# Designing a nanobody against a Phocaeicola immunoglobulin-like domain

The target is an immunoglobulin-like domain-containing protein from Phocaeicola.

Target sequence: MRVVPCVLGTSSDFICVDIFNNSDFRISCGTYYDFQRFQFNKWVDIDFGDMAWEAGIYYINRKRNRVLKCYLNKEKYKYTPGKYRVIKYVTIEKEIYEKRKVVADFILK

Starting nanobody, numbered sequentially like the target: DVQLQESGGGLVQAGGSLRLSCAASGSIASFYQVGWWRQAPGKEREFVARIKYSGSIKLADSVKGRFTISIDSAENTLALQMNRLKPEDTAVYYCFALDFGNYWGQGTQVTVSS

Modelled complex:
Amino acid sequence: MRVVPCVLGTSSDFICVDIFNNSDFRISCGTYYDFQRFQFNKWVDIDFGDMAWEAGIYYINRKRNRVLKCYLNKEKYKYTPGKYRVIKYVTIEKEIYEKRKVVADFILK
Amino acid sequence: DVQLQESGGGLVQAGGSLRLSCAASGSIASFYQVGWWRQAPGKEREFVARIKYSGSIKLADSVKGRFTISIDSAENTLALQMNRLKPEDTAVYYCFALDFGNYWGQGTQVTVSS
């Protein structure tokens, strides 16, 4: 997974992530994501508080990619210039469904 | 579709302890979040505790140091250990899971008498 420029209407309110499915299976993920900030030589969770998550699922067919939006939720957290990362959890649709962590680093200036 | 069922509620004196359990129809360790909310009579539902898929735990300030949240993978249950209970802890306790949707249990009554 990597952060990419958003297509049309690039916003300071969200980042775009490109998720590559290099597996032989369909993968899926929900709307859920985590952000972390790099502070004091470690990744620190960004706490959005009691955030409501919309129900939803995104599918990515084998050997394909999909671009998703991840909102910064600036009304819930004050961002400062620095190094950040976004975390999503994808499910590989094989016999036993397990979530895998995918991460992308980005810099806020 | 995920089904959640709470158990372990009841009547307890102040200073006592209770352990709540939540059984799930799916793997409880697989959800983005699992947790507990509660609702006292005449009040809005409020956050108690949750575990993220990452293992990150959050507790409400009102229960820190008294309540512990955990997952029992062998039994596929979410647990809430409640110690040093106060009358203010009296509420219906709801199990919550977040995955591709939001799922709630039916609730279990906890009553703390003085």
């Amino acid at each position: 997974m990597r952060v990419v420029p958003c297509v049309l209407g690039t916003s300071s309110d969200f980042i775009c992530v490109d998720i590559f499915n290099n597996s032989d299976f369909r993968i899926s993920c929900g709307t859920y994501y985590d952000f972390q900030r790099f502070q004091f030589n470690k990744w620190v969770d960004i706490d959005f508080g009691d955030m409501a998550w919309e129900a939803g699922i995104y599918y990515i067919n084998r050997k394909r990619n999909r671009v998703l939006k991840c909102y910064l939720n600036k009304e819930k957290y004050k961002y400062t210039p620095g190094k950040y990362r976004v975390i999503k959890y994808v499910t590989i649709e094989k016999e036993i469904y397990e979530k895998r962590k995918v991460v992308a680093d980005f810099i806020l200036k | 579709d995920v089904q959640l069922q709470e158990s372990g509620g009841g009547l307890v004196q102040a200073g006592g302890s209770l352990r709540l359990s939540c059984a799930a129809s799916g793997s409880i360790a697989s959800f983005y979040q699992v947790g507990w909310w509660r609702q006292a009579p005449g009040k809005e539902r409020e956050f108690v505790a949750r575990i993220k898929y990452s293992g990150s735990i959050k507790l409400a300030d009102s229960v820190k140091g008294r309540f512990t949240i955990s997952i029992d993978s062998a039994e596929n249950t979410l647990a809430l250990q409640m110690n040093r209970l106060k009358p203010e802890d009296t509420a219906v306790y709801y199990c919550f899971a977040l995955d591709f949707g939001n799922y709630w249990g039916q609730g279990t009554q906890v009553t703390v008498s003085s």

Nothing here is measured; all structures and effects on binding are model predictions.

## CDR3 and the target's Gly30 and Ala55 region

In the binder's CDR3, Asp99 forms a salt bridge with target Lys99, while Phe100 rests against target Cys29, Gly30 and Ile57 and shares a backbone hydrogen bond with Gly56. Is D99E+F100L harmful or helpful to the complex?

Result: Harmful, by prediction. The salt bridge and backbone bond survive, but Leu100 packs only against target Ile57, and binder Tyr53 loses its hydrogen bond to the target's Lys99 backbone. Reduced packing may contribute. The starting design remains the baseline, the best so far.

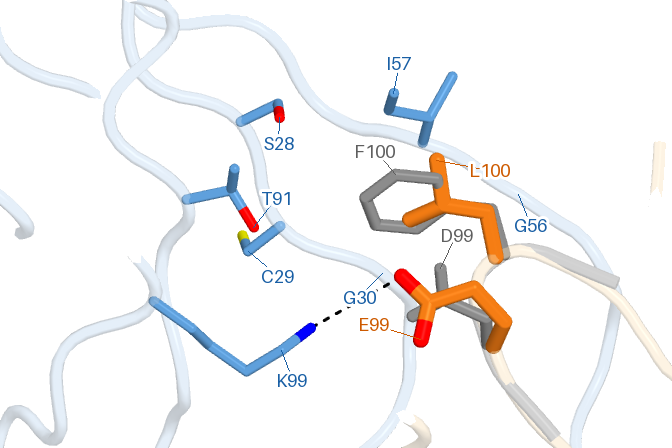
D99E+F100L near target Gly30, Ile57 and Lys99, with old side chains gray, new ones orange and target residues blue. The close-ups each come from a single predicted structure, whose polar contacts are dashed; a bond that most other predictions lack is treated as absent in the text.

Binder Gly101 grazes target Ala55. Would G101R compromise the binder's hold?

Result: Yes, the modelled hold loosens. Arg101 packs against target Ala55, but binder Tyr53 again loses its hydrogen bond. A long side chain may fit poorly in this pose, and the baseline stands.

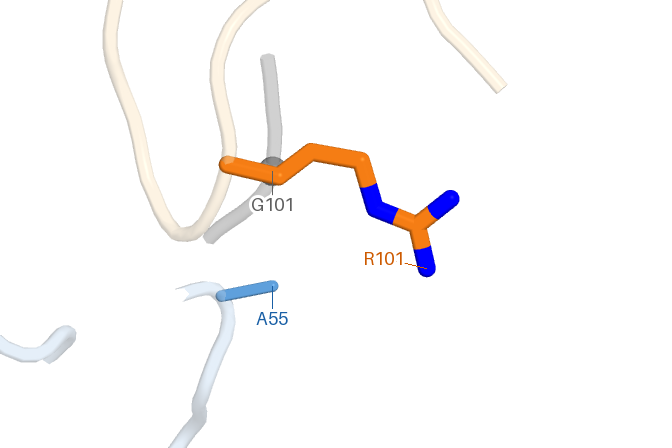
G101R beside target Ala55.

## The three loops around target Tyr32, Tyr89 and Lys99

Binder Tyr53, in CDR2, lies against target Tyr89 and Lys99, and binder Asp99 pairs with that same lysine. How would Y53D+D99E change the interaction?

Result: It is predicted to weaken it greatly, leaving no reliable placement for the binder. Aspartate probably cannot supply the ring's broad surface, though the two replacements are not separated. Neither is kept.

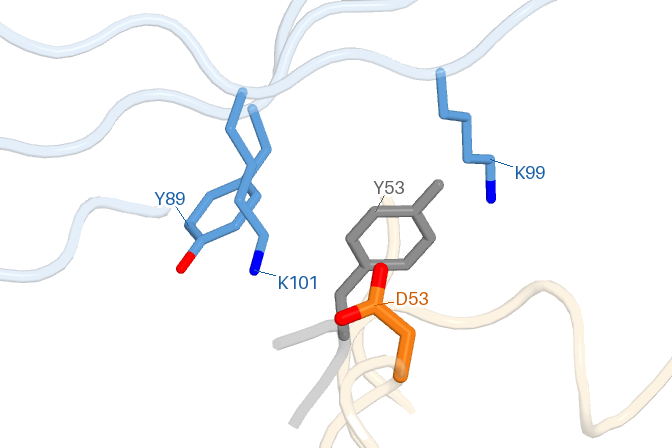
Y53D with target Tyr89, Lys99 and Lys101.

Binder Tyr32, in CDR1, hydrogen-bonds to the target's Gly30 backbone and packs against target Gly30, Tyr32, Tyr89 and Lys99. Binder Ser54 just brushes target Tyr89. Does Y32F+S54P help or harm the complex?

Result: The prediction is severe harm, with the binder's position uncertain. Phenylalanine lacks the hydrogen-bonding hydroxyl, and proline may distort CDR2. The baseline is unchanged.

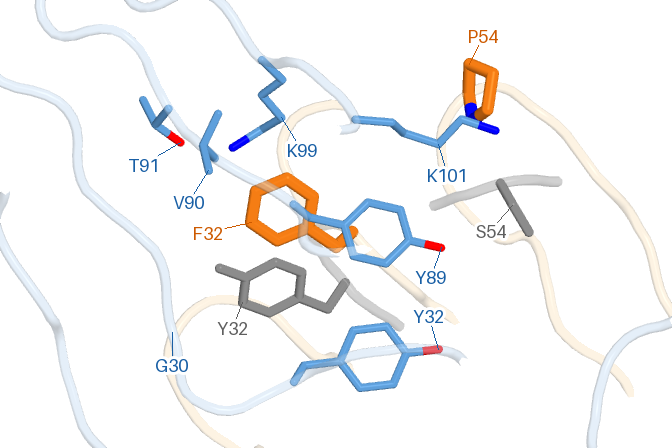
Y32F+S54P near target Gly30, Tyr32, Tyr89 and Lys99.

Binder Leu98 sits against target Tyr32 and Trp53. Binder Tyr32 reaches target Gly30 and Tyr89, and binder Phe100 covers target Cys29, Gly30 and Ile57. Would Y32H+L98I+F100D compromise the hold?

Result: Unlikely; the computed hold tightens, and this variant becomes the baseline. The pose shifts. His32 packs against target Tyr32 and Tyr89, Ile98 keeps both aromatic partners, and Asp100 meets target Ala55 and hydrogen-bonds to the Gly56 backbone.

The binder gives up its salt bridge and its Tyr53 hydrogen bond to target Lys99, but gains salt bridges from Arg50 to target Asp47 and from Lys52 to target Asp45. Better charge pairing may explain the gain, which cannot be assigned to one replacement.

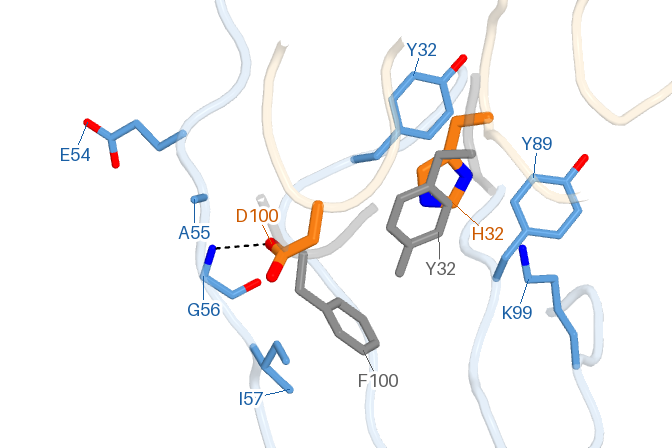
Y32H and F100D with target Tyr32, Ala55, Gly56 and Tyr89.

## The target's aspartates and aromatic patch

Binder Arg50 now bridges target Asp45 and Asp47, while binder Ser54 still skims target Tyr89. What would R50N+S54V do to the interaction?

Result: Predicted binding falls sharply, and no dependable pose emerges. Neutral asparagine cannot form either salt bridge, a plausible cause, although valine may contribute. Both are discarded.

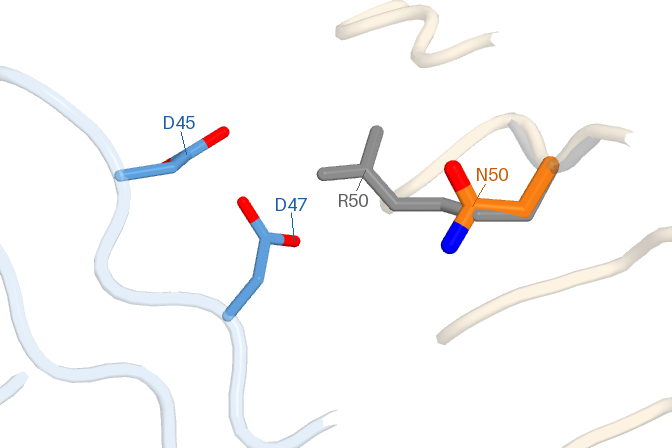
R50N laid onto the earlier design's pose, beside target Asp45 and Asp47.

Binder Ile98 contacts target Tyr32 and Trp53, and binder Asp100 contacts target Ala55 and Gly56. Is I98M+D100W harmful or helpful?

Result: Very harmful in the model, which cannot place the binder with confidence. Flexible methionine may fit the rings less snugly, or tryptophan may crowd the loop. The baseline stays.

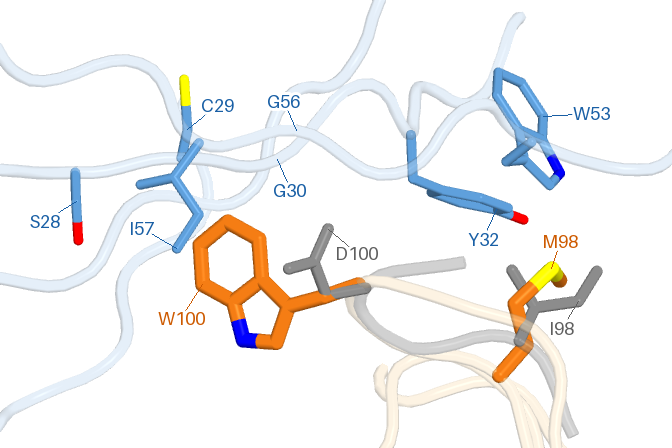
I98M+D100W near target Gly30, Tyr32, Trp53 and Ile57.

Binder Gln33 hydrogen-bonds to and packs against target Tyr32, which binder Ile98 also touches, along with target Trp53. Would Q33E+I98N undermine the hold?

Result: Yes, severely by prediction, and the docking becomes uncertain. Adding a charge and removing a hydrophobic side chain probably suits these aromatic rings poorly. The pair is dropped.

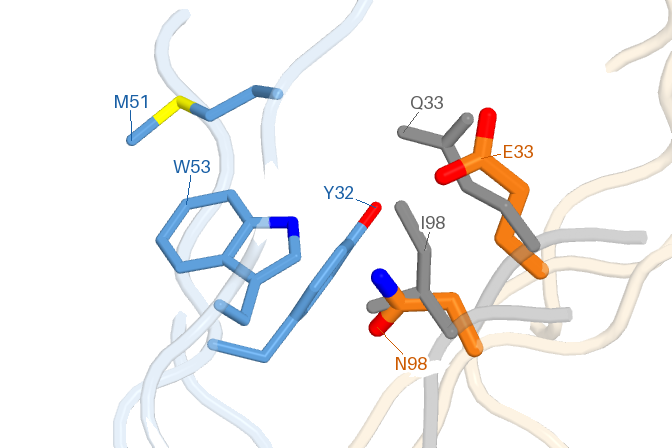
Q33E+I98N with target Tyr32, Met51 and Trp53.

Binder Gln33 bonds to target Tyr32, and binder Tyr53 leans on target Tyr89 and Lys99. How would Q33S+Y53F alter the interaction?

Result: It is expected to weaken it greatly, with no settled binding mode. Serine may be too short to reach target Tyr32. Phenylalanine keeps the ring, but its effect is not isolated. The baseline holds.

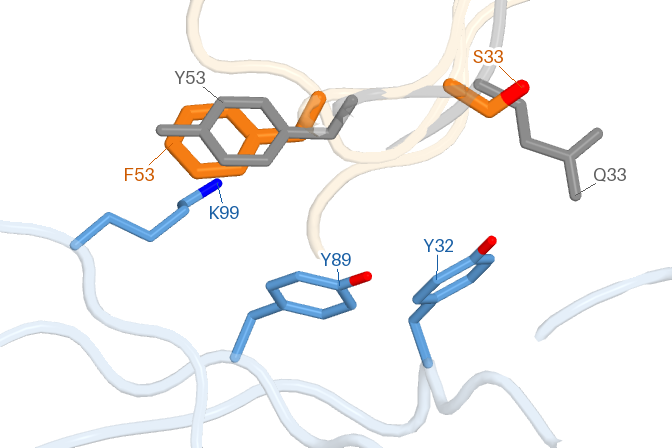
Q33S+Y53F with target Tyr32, Tyr89 and Lys99.

## Target Asp47 and the loop around Trp53

Binder Lys58 forms a salt bridge with target Asp47, and binder Gly101 lightly touches target Trp53, Glu54 and Ala55. Binder Asn102 packs against target Ala52 and Trp53, hydrogen-bonding to the latter's backbone. Does K58L+G101R+N102F harm or help?

Result: The model predicts great harm and finds no trustworthy pose. Leucine removes a charge and phenylalanine a polar amide, so either could be responsible. The variant is set aside.

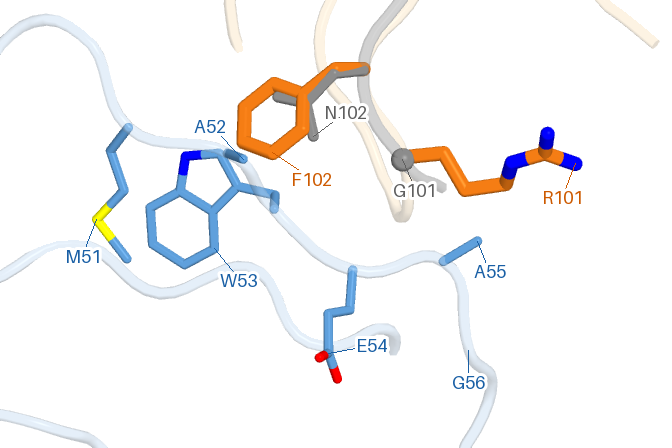
G101R and N102F laid onto the earlier design's pose, along target Met51 to Gly56.

Binder Lys58 both packs against target Asp47 and pairs with its charge. Would K58Q alone compromise the hold?

Result: Yes, the predicted hold is far weaker. Gln58 still touches target Asp47 and hydrogen-bonds to it, while binder Lys52 loses its packing against target Asp34. A neutral hydrogen bond seems a poor substitute for the salt bridge, so Lys58 stays.

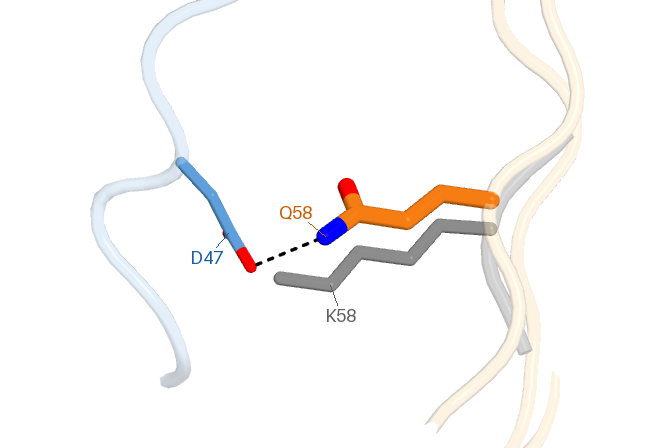
K58Q beside target Asp47.

Binder Gly101 makes only glancing contact with target Trp53, Glu54 and Ala55. How would G101R alone change the interaction in this baseline?

Result: It strengthens the modelled interaction and is carried forward. Arg101 packs against target Ala55, and binder Asn102 gains a hydrogen bond to the target's Met51 backbone. The same replacement hurt the starting design, so its value probably depends on the shifted pose and altered neighbours.

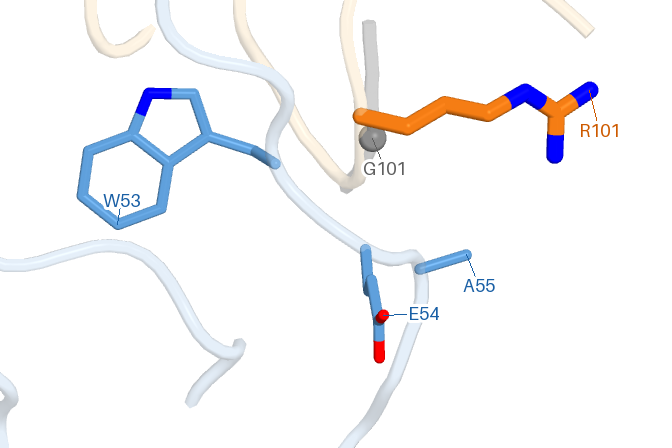
G101R with target Trp53, Glu54 and Ala55.

## CDR1 and CDR3 beside target Tyr32

Binder Gln33 retains its hydrogen bond and packing with target Tyr32. Is Q33M harmful or helpful?

Result: Strongly harmful by prediction, leaving the binder without a convincing position. Methionine cannot reproduce the amide's hydrogen bond, which may matter with the loops as they stand. The baseline is retained.

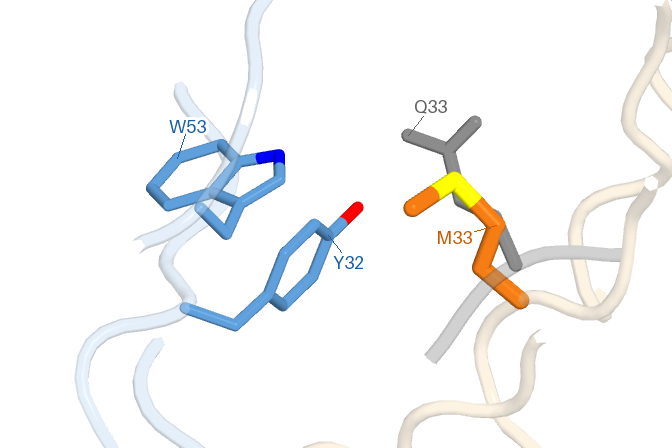
Q33M near target Tyr32 and Trp53.

Binder Asp99 has no consistent target contact, while binder Gln33 still engages target Tyr32. Would Q33M+D99P compromise the hold?

Result: Unlikely; the predicted hold tightens, making this the new baseline. Met33 only brushes target Tyr32, and Pro99 has no lasting target contact, so contacts do not explain the gain. Since Q33M alone fares badly, D99P makes the difference alongside it, perhaps by stiffening CDR3 or removing an unpaired charge.

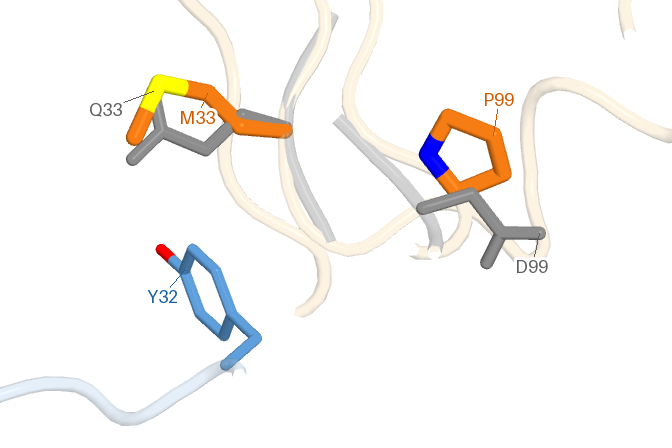
Q33M+D99P near target Tyr32.

## CDR3 along target Glu54 and Ala55

Binder Tyr53 packs against target Tyr89 and Lys99, and binder Arg101 now lies along target Glu54 and Ala55. How would Y53M+R101W affect the interaction?

Result: It greatly weakens the computed interaction and is not kept. Trp101 spreads across target Gly30 and Trp53 through Ile57, and binder Asp100 gains backbone hydrogen bonds to target Thr31 and Tyr32.

However, Met53 loses steady contact with the target. Also gone are binder Ser30's hydrogen bond to target Lys99, binder Trp37's packing against target Gly49 and binder Arg50's salt bridge to target Asp45. The extra CDR3 contact apparently cannot repay these losses.

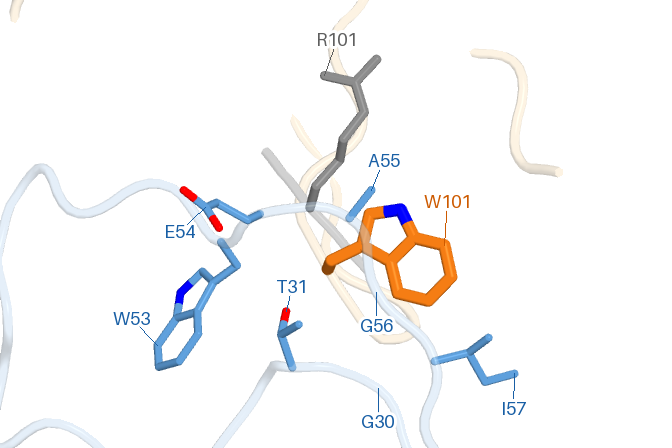
R101W with target Gly30, Thr31 and Trp53 to Ile57.

Binder Asp100 now only skims target Thr31 and Trp53 through Ala55, while binder Arg101 packs against target Glu54 and Ala55. Is restoring the starting residues with D100F+R101G harmful or helpful?

Result: Harmful, the model predicts. Phe100 packs against target Ala55 without regaining its original partners, and Gly101 scarcely reaches the target. Despite a new salt bridge from binder Arg45 to target Asp50, the baseline stands. Losing Arg101's packing is a likely contributor.

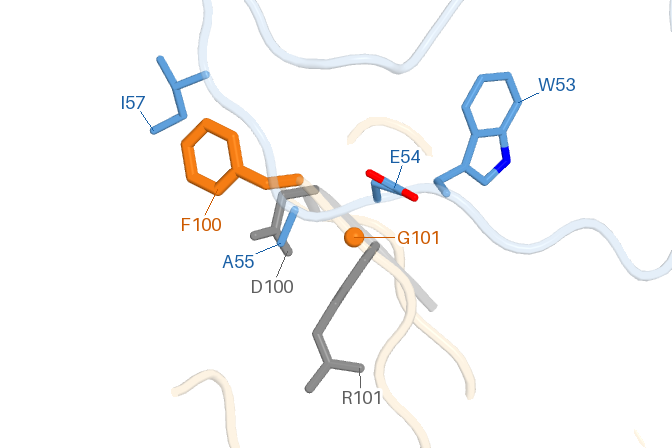
D100F+R101G with target Trp53, Glu54, Ala55 and Ile57.

## What this target wants from a binder

The best design carries Y32H+Q33M+L98I+D99P+F100D+G101R. Its modelled interface is confident, and it is predicted to bind far better than the start.

Final nanobody: DVQLQESGGGLVQAGGSLRLSCAASGSIASFHMVGWWRQAPGKEREFVARIKYSGSIKLADSVKGRFTISIDSAENTLALQMNRLKPEDTAVYYCFAIPDRNYWGQGTQVTVSS

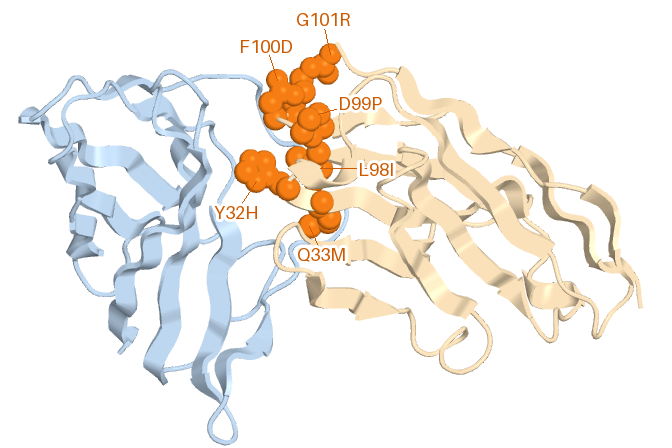
The final complex, with the target pale blue, the binder pale orange and side chains that differ from the start as orange spheres.

The predictions favor positive binder side chains facing the target's aspartates: Arg50 against Asp45 and Asp47, Lys52 against Asp34 and Asp45, and Lys58 against Asp47. The evidence is cleanest at binder position 58, where even a hydrogen-bonding glutamine falls far short.

They also favor rings and compact hydrophobic groups on the target's aromatic residues. Binder His32 covers target Tyr32 and Tyr89, binder Tyr53 covers target Tyr89 and Lys99, and binder Ile98 covers target Tyr32 and Trp53. Along the target's loop from Met51 to Ala55, binder Arg101 supplies packing and the small polar Asn102 supplies hydrogen bonds to the backbone.

The predictions argue against neutralizing the binder's basic residues, removing its ring at position 53 or putting bulky aromatics at positions 100 to 102 in this pose, though most of that evidence comes from combined replacements. Context matters too: binder Arg101 is favored only after the pose shifts, and Met33 only together with Pro99.